# Nanobody design against ferrous iron transport protein A

The target is ferrous iron transport protein A from Piscirickettsiaceae.

Target sequence: MNANDKLQQIPVSDLCALDQCPVGSECEICQINGDAAERLRLLNLGFHRKSNVKLLQVRNNNYIVCVDGSRFALSKDMANKLAVQMKKRA

Starting nanobody, numbered sequentially along the chain: QVQLQESGGGLVQAGGSLRLSCAASGSITSSTALTWYRQAPGKQREWVATMYSSGTATYASSVEGRFTLSRDNAKNTVYLQMNSLKPEDTAVYYCNLWQLGVEYWGQGTQVTVSS

Here is the predicted structure of the unmutated complex.
Amino acid sequence: MNANDKLQQIPVSDLCALDQCPVGSECEICQINGDAAERLRLLNLGFHRKSNVKLLQVRNNNYIVCVDGSRFALSKDMANKLAVQMKKRA
Amino acid sequence: QVQLQESGGGLVQAGGSLRLSCAASGSITSSTALTWYRQAPGKQREWVATMYSSGTATYASSVEGRFTLSRDNAKNTVYLQMNSLKPEDTAVYYCNLWQLGVEYWGQGTQVTVSS
């Protein structure tokens, strides 16, 4: 317990790859890794730093995600280039 | 409260190897992600590789098969083994760590690959 503080010991989630998040997770994108062409493609689809993304389903190593109201299928290789922070429980 | 120190850079001939270290001091968790970036003169900083807490590593296509990440948790250090170096690998290499919502950067280490 930190003396003097308003005692907010809420754990902040660590950075993980999107493909390692549980199905149903809502996440914030913190880094977009990948080659220049890969990053441009992700940005054009709406995946940018600070975007919220929800992992909806995983089928045959395809990661079905929602960003800005649109759904996309990402390969495992593309999904692991989105470094995300899972949202905290309230 | 976390400080990062890169080391292991230097001058090497093409085809050679170097091992970079990113040593972290302070409170480090095993659930952190560590990323290497590099920046050559006059170019934008580019992503090289990331090791996630799971132990999964992913690499830029330009370095895949030549560079390998590893971690020594006892020393709070992540290594980037760089083999088959090419002149285009010449850059300042930076390590970047995300922990508990905070991003930390090292000061960089110069790697120079002569042809």

Nothing here is measured: the structures are computed, and each binding change is a model's assessment of the mutant's predicted interface.

## The three binding loops

Problem: What does S31Y do in the binder's CDR1?

Solution: S31Y is predicted to leave binding about the same. Serine hydrogen-bonds to target D14, while tyrosine finds no lasting contact and the nanobody shifts position. The bond seems dispensable in that altered pose. The starting design remains the parent.

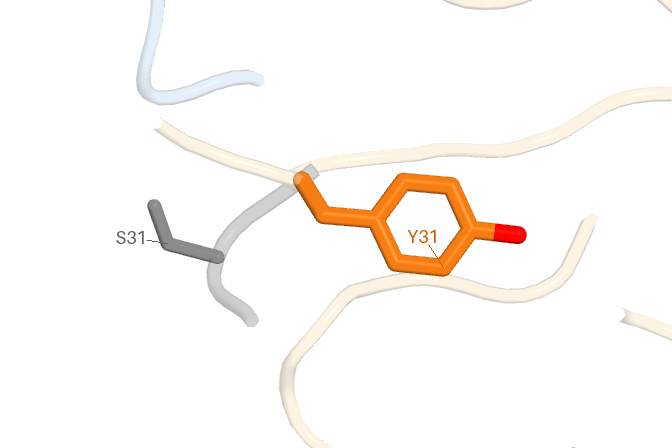
S31Y, with the old binder laid onto the new pose, the old side chain gray and the new one orange; no target residue (blue in other close-ups) is near enough to draw. The close-ups each come from a single predicted structure, whose polar contacts are dashed; a bond that most other predictions lack is treated as absent in the text.

Problem: How does W98R fare in CDR3?

Solution: W98R is expected to hurt badly. Tryptophan rests against target L15 and C30, but with arginine the model cannot place the binder reliably. A positive charge may suit this nonpolar patch poorly, especially with target R49 nearby.

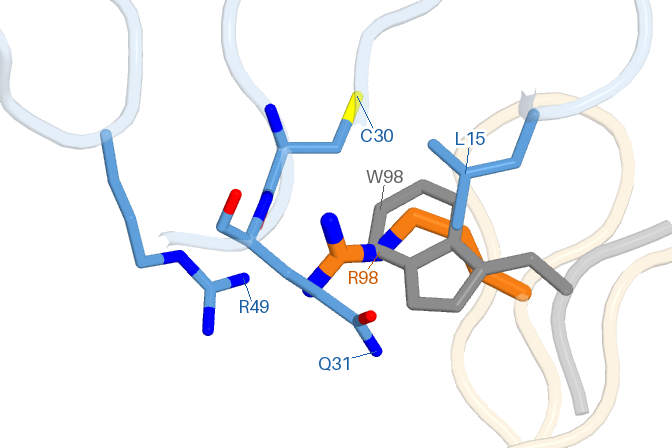
W98R laid onto the earlier pose, with target L15, C30, Q31 and R49.

Problem: What happens with Y52W in CDR2?

Solution: The Y52W mutant is predicted to bind worse. Tyrosine lies against target C16, A17 and A83, and tryptophan leaves the pose uncertain. The larger ring may not fit among these small side chains.

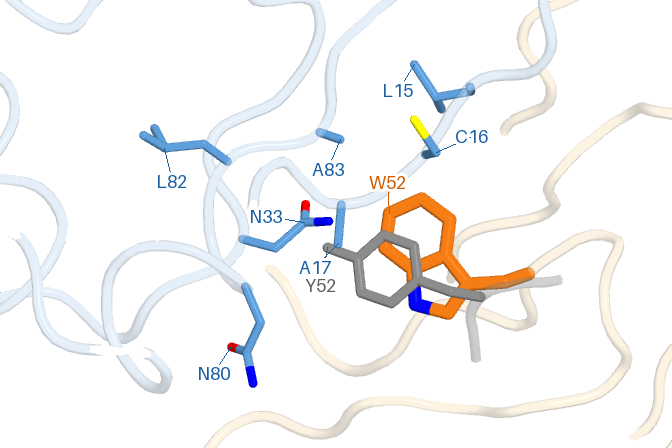
Y52W near target L15, C16, A17 and A83.

Problem: What is the effect of W98Y in CDR3?

Solution: W98Y is predicted to improve binding greatly. Tyrosine keeps tryptophan's contacts with target L15 and C30 and adds one with Q31. A smaller ring with a polar tip plausibly fits better where nonpolar surface meets a glutamine. This mutant becomes the parent.

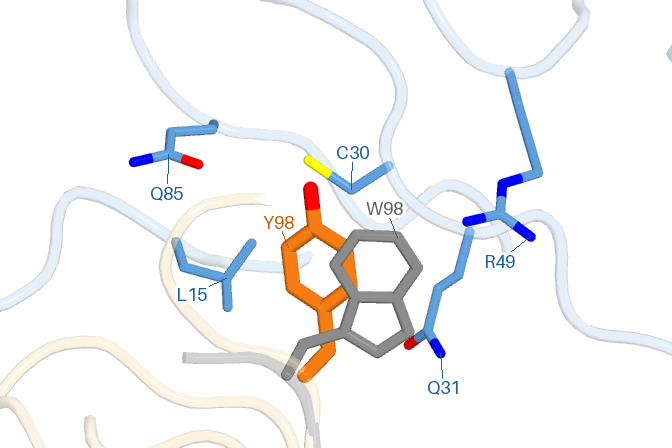
W98Y with the old binder laid onto the new pose, beside target L15, C30 and Q31.

Problem: How does Y98L compare with this parent?

Solution: Y98L makes little predicted difference. Leucine reaches the same target residues, L15, C30 and Q31, so an aromatic ring appears optional in this background. The parent keeps tyrosine.

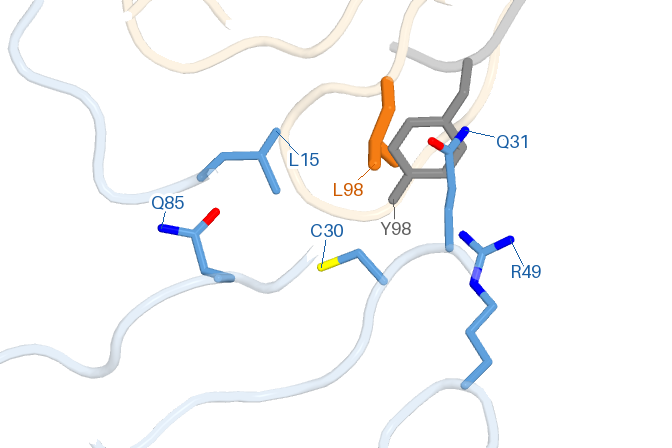
Y98L beside target L15, C30 and Q31.

Problem: What does Y52M do in CDR2?

Solution: Y52M is expected to hurt. Methionine covers the same target residues as the parent's tyrosine: L15, C16, A17 and A83. Around it, binder S31 trades its hydrogen bond to target D14 for bonds to Q85 and the S13 backbone, and binder S54 gains one to the target's L15 backbone. Binder A33 loses target L15, and binder N96 loses its bond to target Q31. Tyrosine's rigid ring may hold the surrounding interface in a better arrangement.

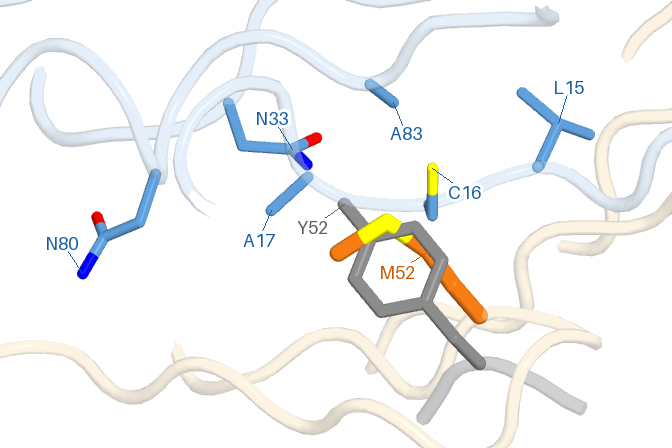
Y52M with target L15, C16, A17 and A83.

Problem: What follows from Y98D in CDR3?

Solution: The predicted effect of Y98D is strongly negative. Where tyrosine meets target L15, C30 and Q31, aspartate yields no dependable pose. Both charges have now fared badly here, probably because shielding a charge from water against nonpolar surface is costly.

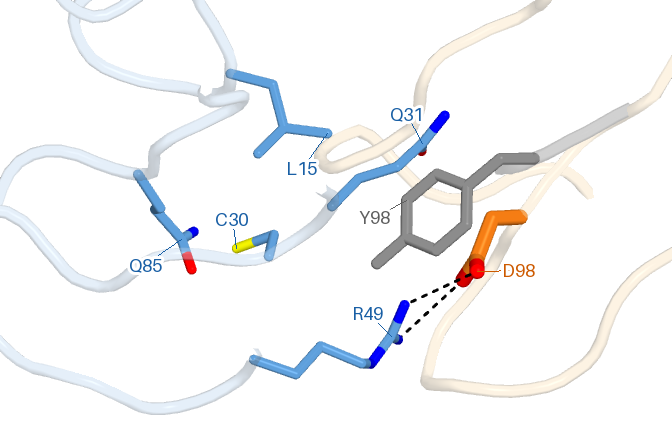
Y98D near target L15, C30, Q31 and R49.

## The CDR1 edge and the region around target Q31

Problem: How does S31T affect the binder?

Solution: S31T is predicted to impair binding severely. Serine hydrogen-bonds to both the side chain and backbone of target D14, whereas threonine simply leans against S13. Binder T58 also loses contact with target N80. Threonine's extra methyl may spoil the bonding geometry, but losing D14 is an incomplete explanation, since S31Y did so harmlessly in an earlier parent.

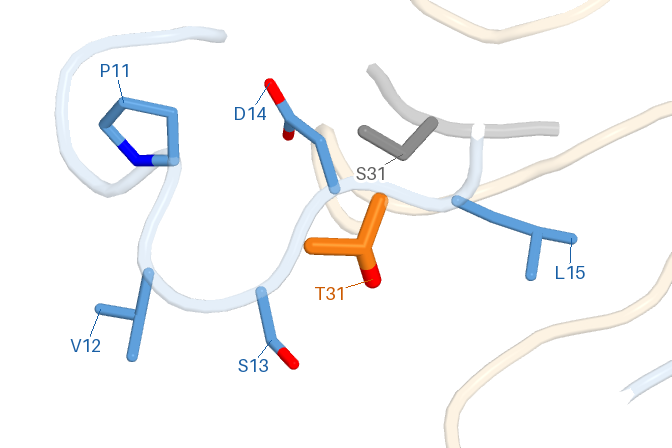
S31T beside target S13, D14 and L15.

Problem: What does E103Q do in CDR3?

Solution: The E103Q mutant is predicted to bind far worse. Glutamate forms a salt bridge with target R49 and a hydrogen bond to target Q31. Glutamine only grazes R49, and binder N96 loses its own bond to Q31. The two side chains are nearly the same shape, so the negative charge probably anchors this polar cluster.

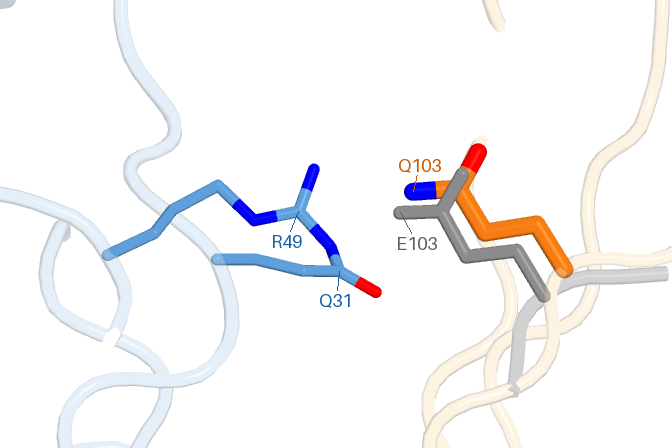
E103Q with target Q31 and R49.

## Around target L15, C16 and Q31

Problem: What is the effect of S54R in CDR2?

Solution: S54R is expected to help. Serine only brushes target S13, while arginine settles against C16, and binder T50 gains a hydrogen bond to target N33. The benefit may come from arginine's long, flexible stem reaching surface that serine cannot. This mutant is the new parent.

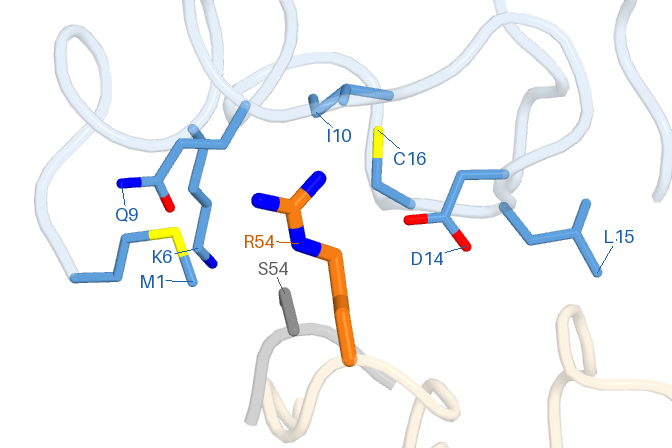
S54R near target D14, L15 and C16.

Problem: How does N96D fare at the base of CDR3?

Solution: Predicted binding hardly changes with N96D. Asparagine's hydrogen bond to target Q31 gives way to a faint contact, suggesting that this bond alone contributes little. N96 stays.

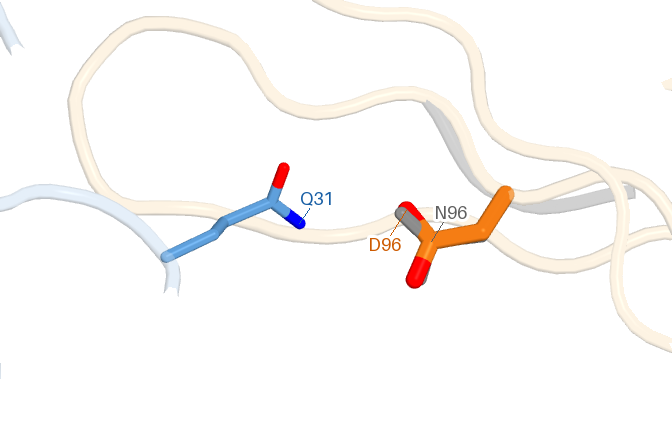
N96D beside target Q31.

Problem: What happens with A33M in CDR1?

Solution: The predicted effect of A33M is positive. Alanine touches target L15, whereas methionine extends to target Q31 and A83. Its flexible, nonpolar chain probably fills space that a methyl group leaves empty. The parent now carries W98Y + S54R + A33M.

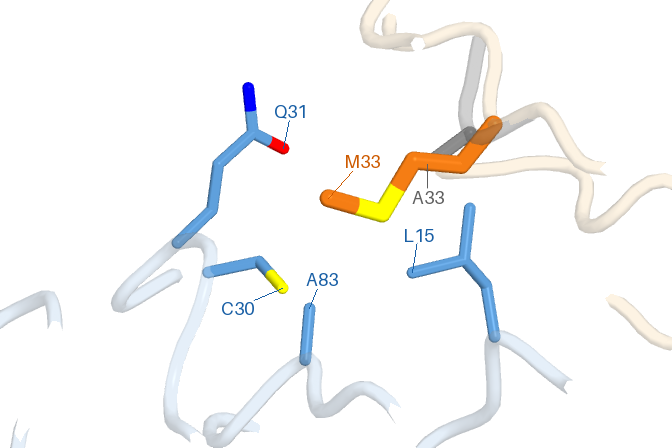
A33M among target L15, C30, Q31 and A83.

Problem: What does Y98L do in this parent?

Solution: Here Y98L is predicted to bind much worse. Tyrosine sits against target L15 and C30, but leucine hardly reaches either, and binder N96 and E103 both lose their hydrogen bonds to target Q31. The same substitution was neutral before S54R and A33M, so one or both apparently change what position 98 needs. A substitution tolerated in one parent can be costly in another.

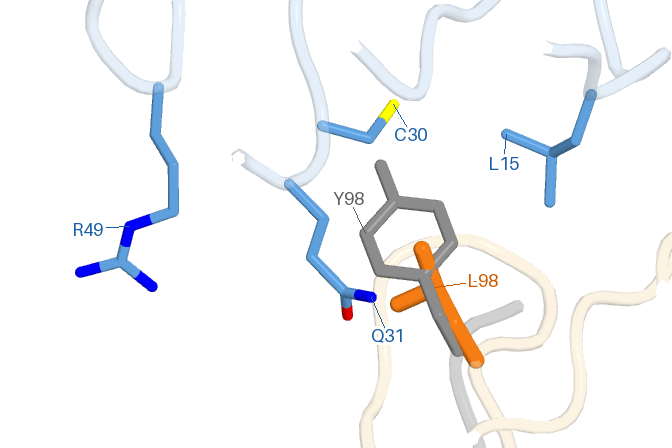
Y98L with target L15, C30, Q31 and R49.

## The CDR2 rim and the patch at target L15 and C30

Problem: How does T56S affect CDR2?

Solution: T56S is predicted to be roughly neutral. Threonine skims target Q20, and serine has no persistent contact, so there seems little to lose. The parent is unchanged.

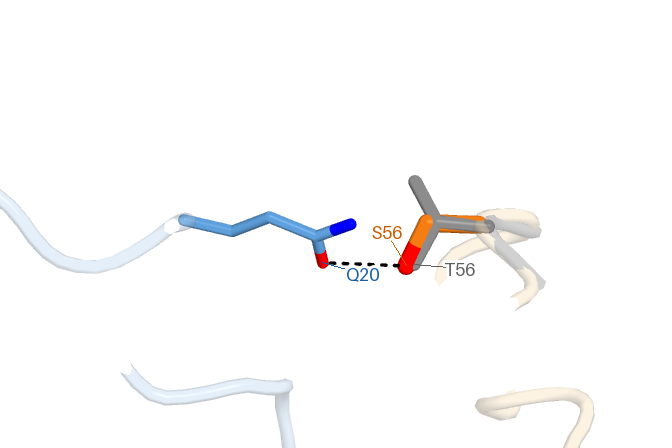
T56S near target Q20.

Problem: What is the effect of Y98N in CDR3?

Solution: Y98N is predicted to impair binding. Tyrosine's packing against target L15 and C30 gives way to light contact with C30 and Q31, and binder N96 and E103 again lose their bonds to target Q31. Asparagine is probably too short to replace the ring. It costs less than leucine in this parent, so hydrophobicity alone does not explain the preference.

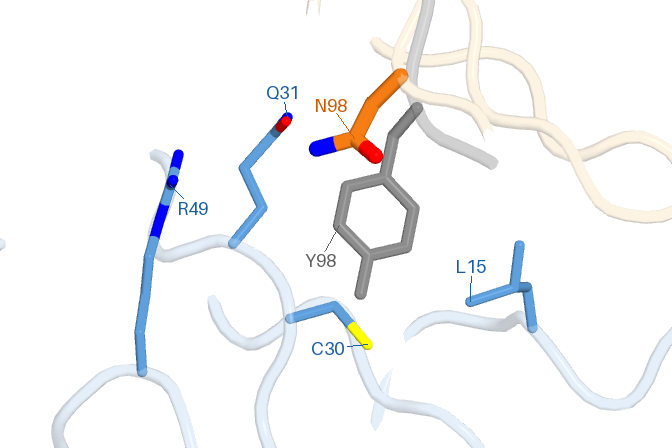
Y98N beside target L15, C30 and Q31.

Problem: What does R54Y do in CDR2?

Solution: R54Y is expected to hurt. In the current parent, arginine both contacts target C16 and forms a salt bridge with D14. Tyrosine keeps C16 and adds S13 but loses the bridge, while binder W47 gains a hydrogen bond to target N33. Either the missing charge or the stiff ring could be responsible.

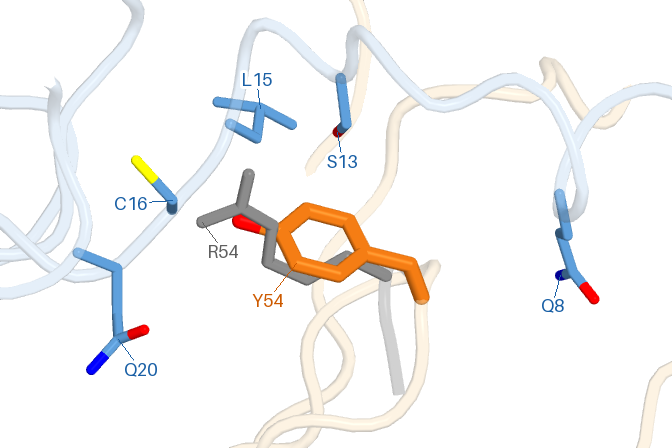
R54Y with the old binder laid onto the new pose, near target S13, L15 and C16.

Problem: How does R54M fare at the same position?

Solution: The R54M mutant is predicted to bind about as well as the parent. Methionine also gives up the salt bridge to target D14 while keeping the C16 contact. This suggests that a long, flexible chain matters more than charge, and that tyrosine's drawback is its shape. Arginine is retained.

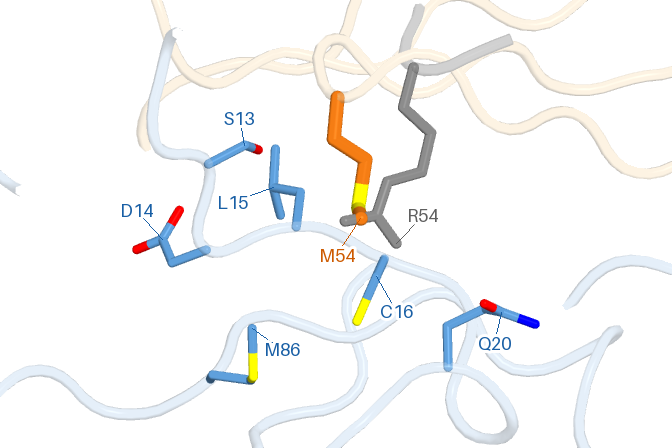
R54M near target D14, L15 and C16.

Problem: What follows from Y98A in CDR3?

Solution: Y98A has a large negative predicted effect. Alanine loses target C30 and scarcely reaches L15, and the pose moves. Binder N96 and E103 lose their bonds to target Q31, and binder R54 leaves target C16 for I10. New hydrogen bonds, from binder Y37 to target Q31 and from binder Y52 to the target's N80 backbone, do not compensate. The ring at 98 appears to help seat the whole nanobody.

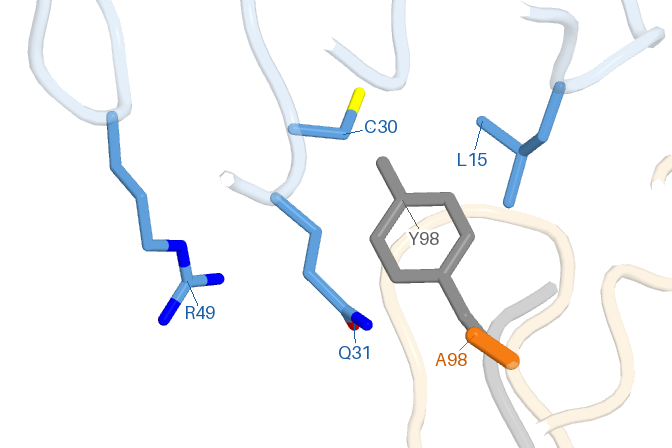
Y98A with target L15, C30, Q31 and R49.

Problem: What does T32S do in CDR1?

Solution: T32S leaves predicted binding essentially unchanged. Threonine brushes target L15, and serine touches L15 and S13 just as lightly, so the methyl group seems unimportant. The parent keeps T32.

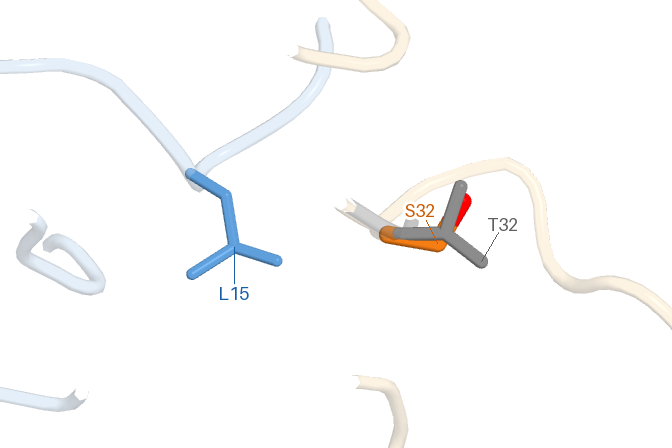
T32S beside target L15.

## What this target wants from a binder

The best design carries A33M + S54R + W98Y. It is predicted to bind far better than the starting nanobody, with a confidently modelled interface.

Final sequence: QVQLQESGGGLVQAGGSLRLSCAASGSITSSTMLTWYRQAPGKQREWVATMYSRGTATYASSVEGRFTLSRDNAKNTVYLQMNSLKPEDTAVYYCNLYQLGVEYWGQGTQVTVSS

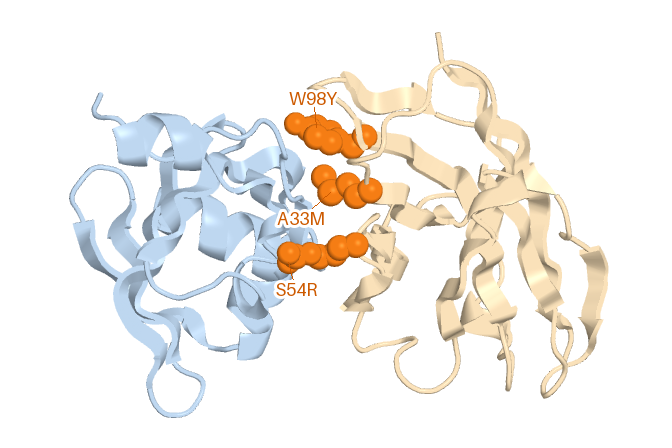
The final complex, with the target pale blue, the binder pale orange and the side chains that differ from the start as orange spheres.

The predictions favor two binder tyrosines as the core: Y98 against target L15 and C30, and Y52 across target L15, C16, A17 and A83. Long, flexible side chains add to it, with methionine at binder position 33 reaching target Q31 and A83, and arginine or methionine at 54 reaching target C16. Binder W47, never varied, lies against target N33, G34 and K81.

Among polar contacts, the predictions favor a negative charge at binder position 103, facing target R49 and Q31, and serine over threonine at 31, near target S13 and D14. Binder positions 32, 56 and 96 tolerate the conservative substitutions tried.

The choices to avoid, as modelled, are charged or short side chains at binder position 98, tryptophan or methionine at 52, tyrosine at 54, threonine at 31 and glutamine at 103. Tryptophan at 98 is predicted to bind much worse than tyrosine, and leucine matches tyrosine there only before R54 and M33 are in place.